# A nanobody interface on RusA

A tryptophan on one helix was the landmark of this site on RusA, a crossover junction endodeoxyribonuclease from Alphaproteobacteria. The site also took in a lysine and several helical alanines, an N-terminal strand and a loop near the C-terminus.

Target sequence: MIQLPWPSSELSGHQSGRWRHKAPIVAKHRAWAKAAAMAAGASEFRGAGDIRVIVTFYPPNRRGDRVNFPNRMKPYFDGIADALKVNDSRFLPSYHFAEPVAGGKVVVVIG

Starting nanobody (VHH): QLQLQESGPGLVKPSETLSLTCTVSGGSVSSPAYWWGWIRQPPGKGLEWIGHIFGGGFTNYEPSLENRVTISVDTSKNQFSLKLSSVTAADTAVYYCARNLHGDQADHRGQGTLVTVSS

In silico complex, binder last:
């Protein structure tokens, strides 16, 4: 089980074309997810086929549209893929939406 | 076995800074797998989340306290701390340090320490 910070709202505007302003934020989230996955016992994934990735959102408050939360996940998927030494194209994500918690979080379970 | 121990003054004067330390044994405060946080319970009230720090250096604070609160880590002593500035009687509470604190849920919590703000 991998517990990650609530992803920055700046990640949700990815299609705005302002990648240069977002590169440090993207890199930080990717690094967090890699380190958290490795600390949770992630290691090189052996095997072929799809990798099930269960994502549960615990937002910091009741604001925002739930359908947009997955848009912030790409850097986290990239960091987890780094830890598993796989391409993230193998990920089969499912998304779940829980009640808000103070500070927010995202919980990711592999398999 | 993981243990968390709060320490610091039990009495603080109004307008001064409340300063508490949590000593961690049986684990590492710098681990990127864990969140380290502070939660309090004022007399006769429910638990109030103060904030937490992710082992990778990311912090969140309760919005109403954000301007007065700092949570920090001292890796050399395996400790994390709370500083709450400009205290008033409303800050009188039992203060707990905790691991994986999100809202009022944690997987390990200290015994708690009473801090009284009194002139």
């Amino acid at each position: 089980m991998i517990q990650l910070p609530w992803p920055s709202s700046e990640l949700s505007g990815h299609q705005s074309g302002r990648w240069r302003h977002k590169a440090p934020i993207v890199a930080k989230h990717r690094a967090w997810a890699k380190a958290a996955a490795m600390a949770a016992g992630a290691s090189e994934f052996r095997g072929a086929g799809d990798i099930r990735v269960i994502v549960t959102f615990y937002p910091p408050n009741r604001r925002g549209d739930r359908v947009n939360f997955p848009n912030r996940m790409k850097p986290y998927f990239d960091g987890i893929a780094d830890a598993l030494k796989v391409n993230d194209s193998r990920f089969l994500p499912s998304y779940h939406f829980a009640e808000p918690v103070a500070g927010g979080k995202v919980v990711v379970v592999i398999g | 076995q993981l243990q968390l121990q709060e320490s610091g003054p039990g009495l603080v004067k109004p307008s001064e800074t409340l300063s508490l330390t949590c000593t961690v044994s049986g684990g590492s405060v710098s681990s990127p797998a864990y969140w380290w946080g502070w939660i309090r319970q004022p007399p006769g009230k429910g638990l109030e989340w103060i904030g937490h720090i992710f082992g990778g250096g990311f912090t969140n604070y309760e919005p109403s306290l954000e301007n007065r609160v700092t949570i920090s880590v001292d890796t050399s002593k395996n400790q994390f701390s709370l500083k709450l500035s400009s205290v008033t009687a409303a800050d009188t509470a039992v203060y707990y340090c905790a691991r994986n604190l999100h809202g009022d849920q944690a997987d390990h919590r200290g015994q708690g320490t009473l801090v009284t703000v009194s002139s």

All structures were predicted, and each outcome came from comparing modelled interfaces, with nothing measured. Numbering is sequential along each chain and follows no antibody scheme.

In the starting design, which served as the first lead, binder F54 and F58 lay against target P5 and W32. CDR1 covered target L4, P5, A35 and A39, while binder W49, N60 and H102 met the target segment from A102 to K105.

## CDR1 and the helical alanines

The P32G/G56S mutant seemed, in the prediction, to bind far less strongly than the current lead. Binder P32 had rested on target A35 and A39, while G56 in CDR2 had no regular partner. The mutant could not be placed reliably. Both changes alter backbone freedom, and their effects could not be separated.

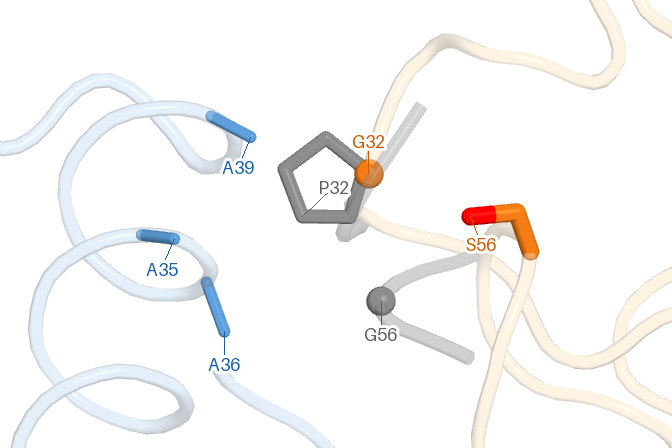
P32G/G56S laid onto the earlier pose near target A35, A36 and A39, with old side chains gray, new ones orange and target residues blue. In every panel, a dashed line is a polar contact in that particular model; the text follows the consensus of the predictions, so the two can differ.

A33Y greatly diminished predicted binding. The binder's alanine had touched target A39, and with tyrosine no dependable complex emerged. There was probably too little room beside the helix for an aromatic ring.

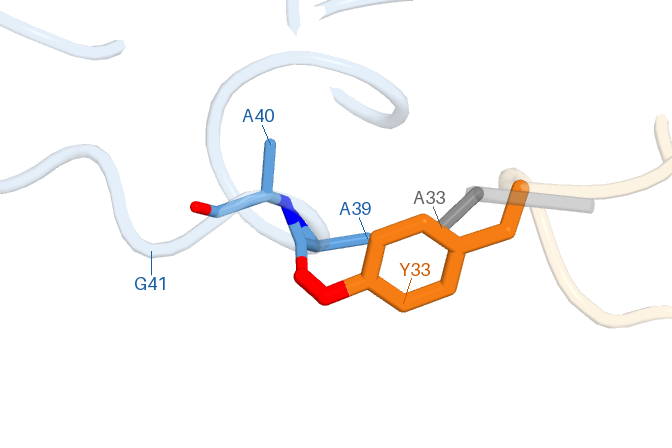
A33Y beside target A39, A40 and G41.

## The target's loop and strands

For N60Q/H102L, the computed outcome was strongly negative for binding. Binder N60 in CDR2 had lain against target G103 and hydrogen-bonded to its backbone, while H102 in CDR3 had leaned on target K105. The mutant's placement was uncertain. A longer amide might have missed the backbone, but either change could have been responsible.

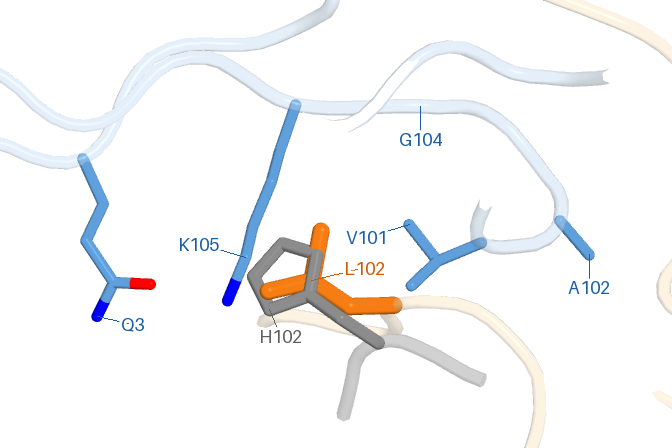
H102L among target Q3, V101, A102, G104 and K105.

With N100H, predicted binding was much weakened relative to the current lead. This CDR3 asparagine had only grazed target Q3, so its contacts did not explain why the mutant lacked a credible pose.

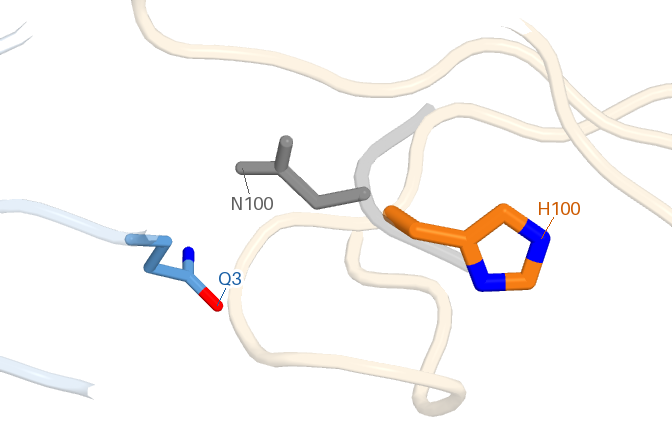
N100H laid onto the earlier pose beside target Q3.

## Along the helix

The G57E mutant appeared in the model to bind more strongly, and it became the current lead. Glycine at this CDR2 position had made no lasting contact. Glutamate lay against target K28, formed a salt bridge with it and hydrogen-bonded to target W32. A carboxylate plausibly suited this spot because it could engage both the lysine's charge and the indole NH.

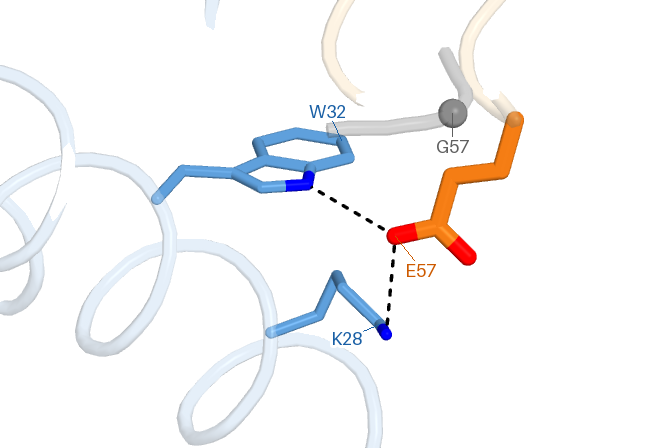
G57E with target K28 and W32.

E57D/N100D sharply reduced predicted binding. Binder D57 kept the salt bridge to target K28 but lost the packing against it and the hydrogen bond to target W32, as might follow from being one methylene shorter. Binder D100 gave up the faint contact with target Q3, and framework W49 left target G103. Neither change could be blamed alone.

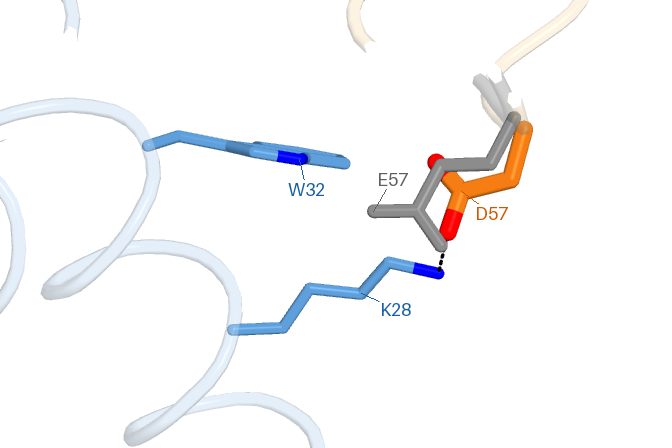
E57D with target K28 and W32.

Computed against the current lead, P32A was negative for binding. The binder's proline had sat against target A35, which alanine scarcely reached. Binder A33 also lost target A39, and E57 lost its hydrogen bond to target W32. The ring may have both filled space and held CDR1 in shape.

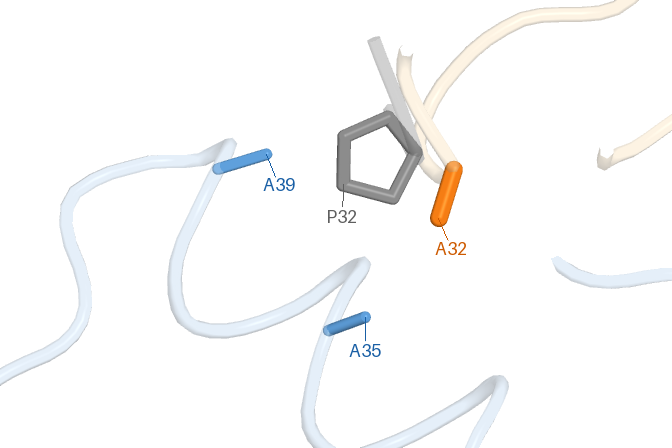
P32A facing target A35 and A39.

## Around target G103 and K105

For H102P, the prediction was much weaker binding than the current lead's. The binder's histidine had rested against target K105, whereas proline made a backbone hydrogen bond with it in a shifted pose. Binder A33 lost target A39, W49 lost target G103, and E57 lost its bond to target W32. The new bond apparently could not repay losses across the interface.

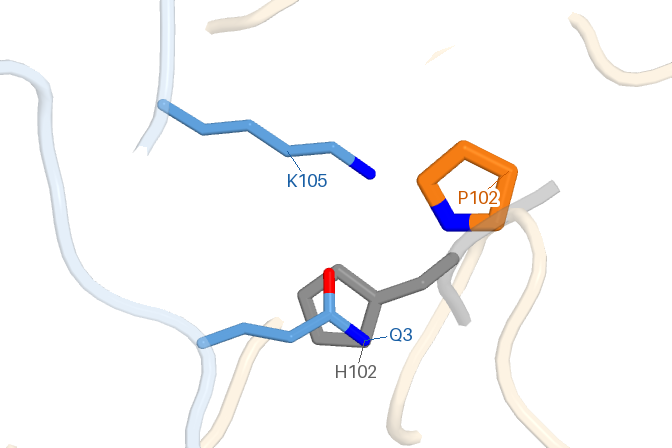
H102P near target Q3 and K105, with the old binder laid onto the new pose.

The N60Y mutant was expected to bind far less strongly than the current lead. The binder's asparagine had fitted against target G103 and bonded to its backbone, and tyrosine gave no trustworthy arrangement. Its ring was perhaps too bulky for such a close approach.

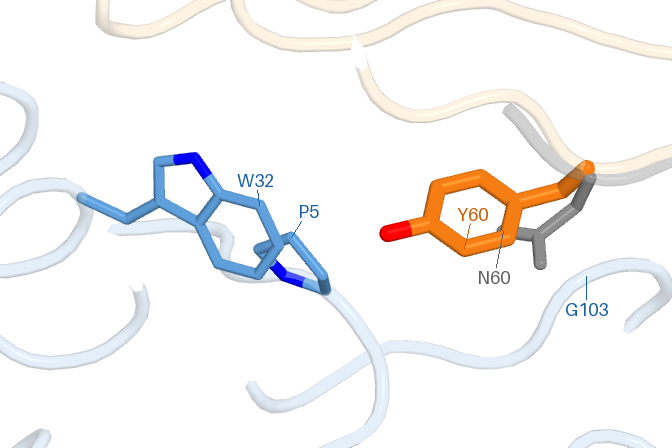
N60Y laid onto the earlier pose near target P5, W32 and G103.

## The surface around target P5 and W32

F58G severely diminished modelled binding. The CDR2 phenylalanine had covered target P5 and W32, and without it the binder's position was poorly defined. Glycine probably left this nonpolar patch uncovered and may also have loosened the loop.

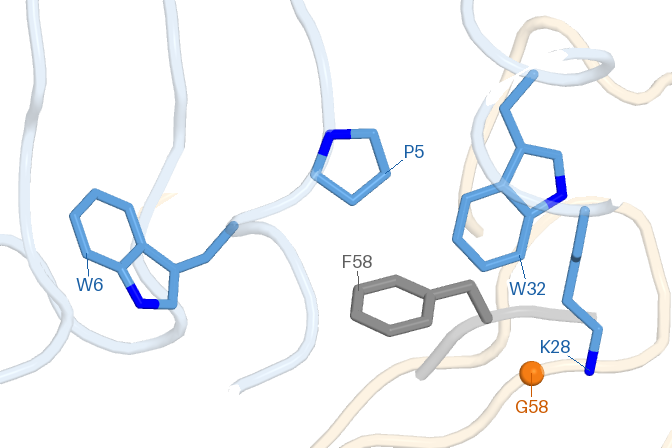
F58G with target P5, W6, K28 and W32.

The computed outcome of W35F was positive for binding, and the change joined G57E in the current lead. The CDR1 tryptophan had contacted target L4 and P5 and hydrogen-bonded to the backbone of target Q3. Phenylalanine lacked that bond but nestled against all three residues. Binder A33 lost target A39, and N60 lost its bond to target G103, so the smaller ring's fit seemingly outweighed several losses.

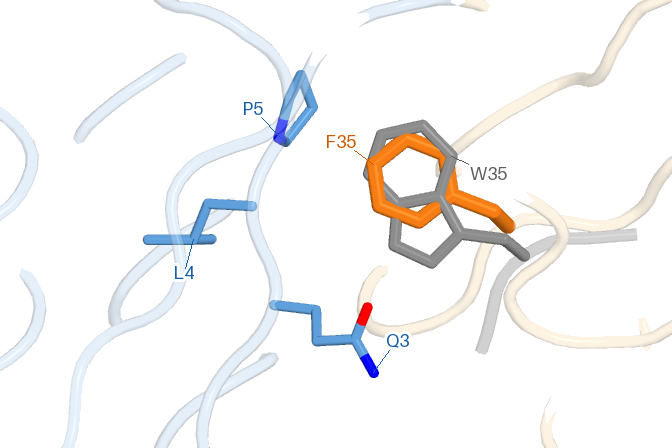
W35F against target Q3, L4 and P5.

With G55L/F58L, predicted binding improved, and both CDR2 changes entered the current lead. Binder L55 reached target W32, where glycine had offered no stable contact, and L58 preserved the contacts with target P5 and W32. Binder P32 gained target A39, and the binder's own G103 formed a backbone-to-backbone hydrogen bond with target A102, although N60 drew away from target G103. Fuller coverage of the tryptophan was a plausible cause, but neither leucine was tested alone.

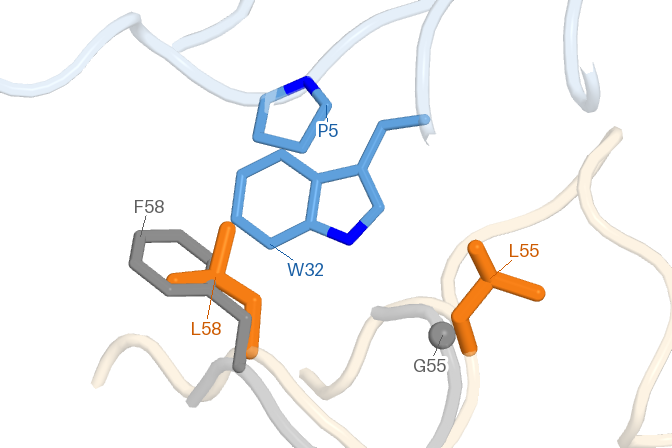
G55L/F58L beside target P5 and W32.

## CDR3 at the strand, CDR1 and CDR2 at the helix

N100D/Q105L diminished predicted binding. Binder D100 turned a marginal contact with target Q3 into a hydrogen bond, while binder position 105 had no consistent partner before or after. Binder N60 regained target G103, but F35 lost target Q3 and the backbone bond to target A102 disappeared. Those losses may have outweighed the gains, though which change caused them was unresolved.

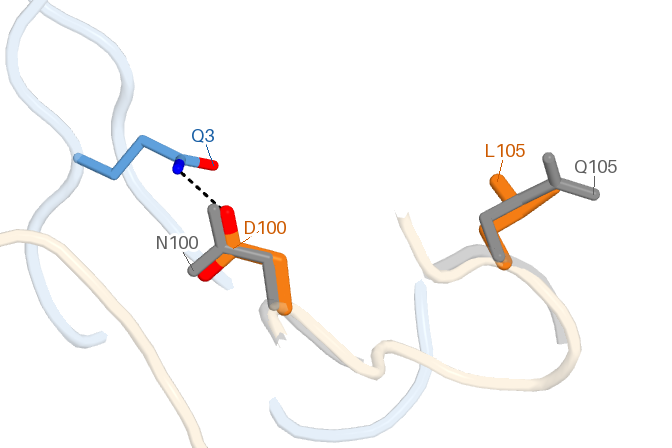
N100D/Q105L with target Q3.

Computed against the current lead, P32L/L58V was strongly negative for binding. Binder P32 had touched target A35 and A39, and L58 had touched target P5 and W32. The mutant had no reliable placement. Leucine lacks proline's rigidity and valine has less reach than leucine, so either change could have hurt.

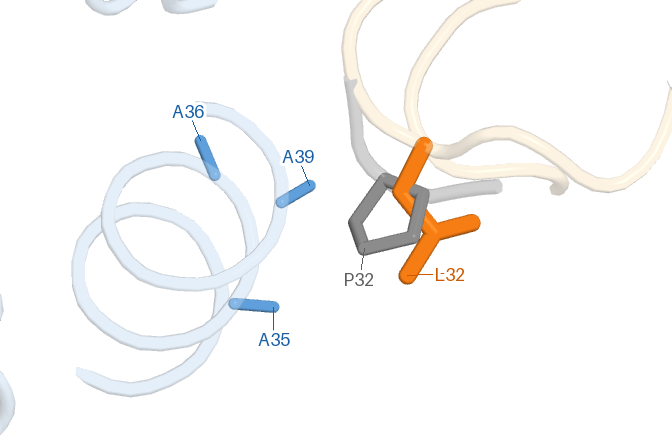
P32L facing target A35, A36 and A39.

For N100Q, modelled binding was greatly weakened relative to the current lead. Binder N100 had merely brushed target Q3, yet one extra methylene left the complex uncertain. As with histidine, the contacts gave no explanation, though a role in shaping CDR3 was possible.

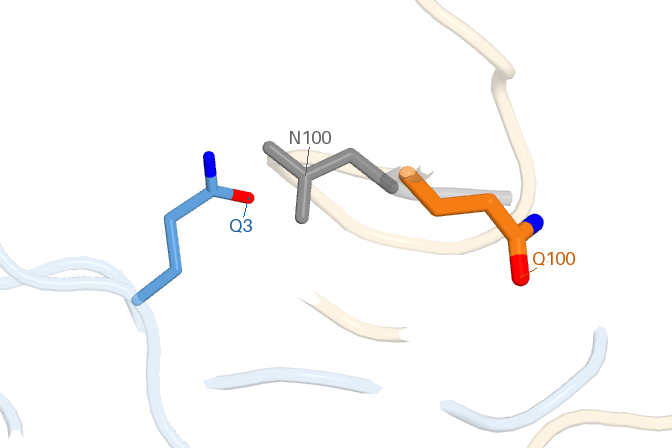
N100Q laid onto the earlier pose beside target Q3.

The E57Y mutant was predicted to bind far less strongly than the current lead. The binder's glutamate had paired with target K28 and hydrogen-bonded to target W32, and tyrosine yielded no convincing pose. A bulky neutral ring could not replace the salt bridge, which likely contributed.

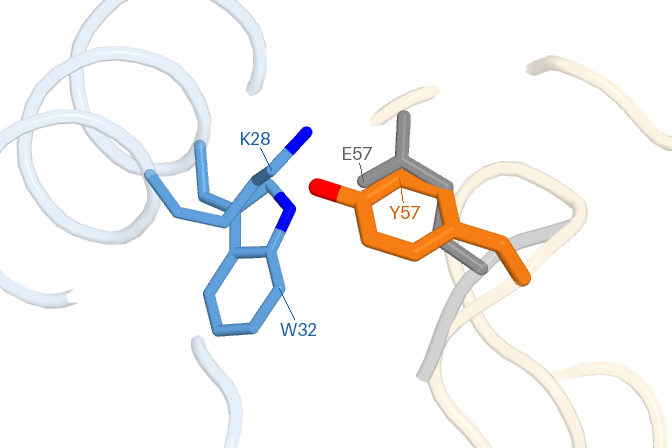
E57Y laid onto the earlier pose near target K28 and W32.

## The whole interface

The best design carried W35F/G55L/G57E/F58L. Its interface was modelled with confidence, and its predicted binding was far better than that of the start.

Final sequence: QLQLQESGPGLVKPSETLSLTCTVSGGSVSSPAYFWGWIRQPPGKGLEWIGHIFLGELTNYEPSLENRVTISVDTSKNQFSLKLSSVTAADTAVYYCARNLHGDQADHRGQGTLVTVSS

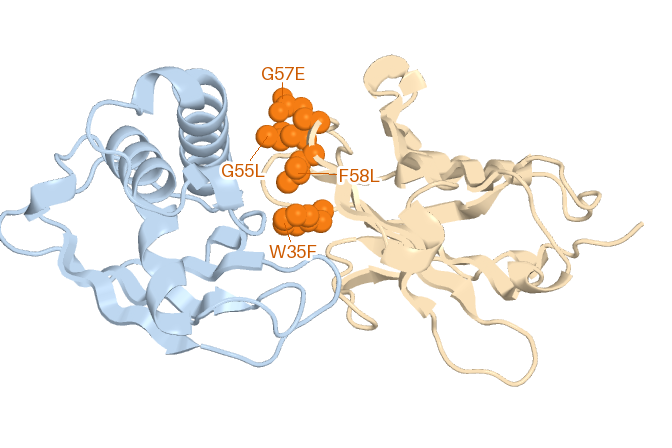
The final complex, with the target pale blue, the binder pale orange and side chains that differ from the start as orange spheres.

The predictions favored nonpolar cover over target P5 and W32, supplied by binder F54, L55 and L58, beside a glutamate at 57 long enough to reach both target K28 and W32. At binder position 35 they preferred phenylalanine to tryptophan against target Q3, L4 and P5, and at 32 they preferred proline against the helical alanines. The target segment from V101 to K105 was held by the rings of binder W49, H52 and H102 and by the backbone of binder G103.

The predictions also favored keeping both binder N60 and N100, despite their sparse contacts in the final model. The single changes to avoid in the binder were tyrosine at 33, 57 or 60, alanine at 32, glycine at 58, histidine or glutamine at 100, and proline at 102.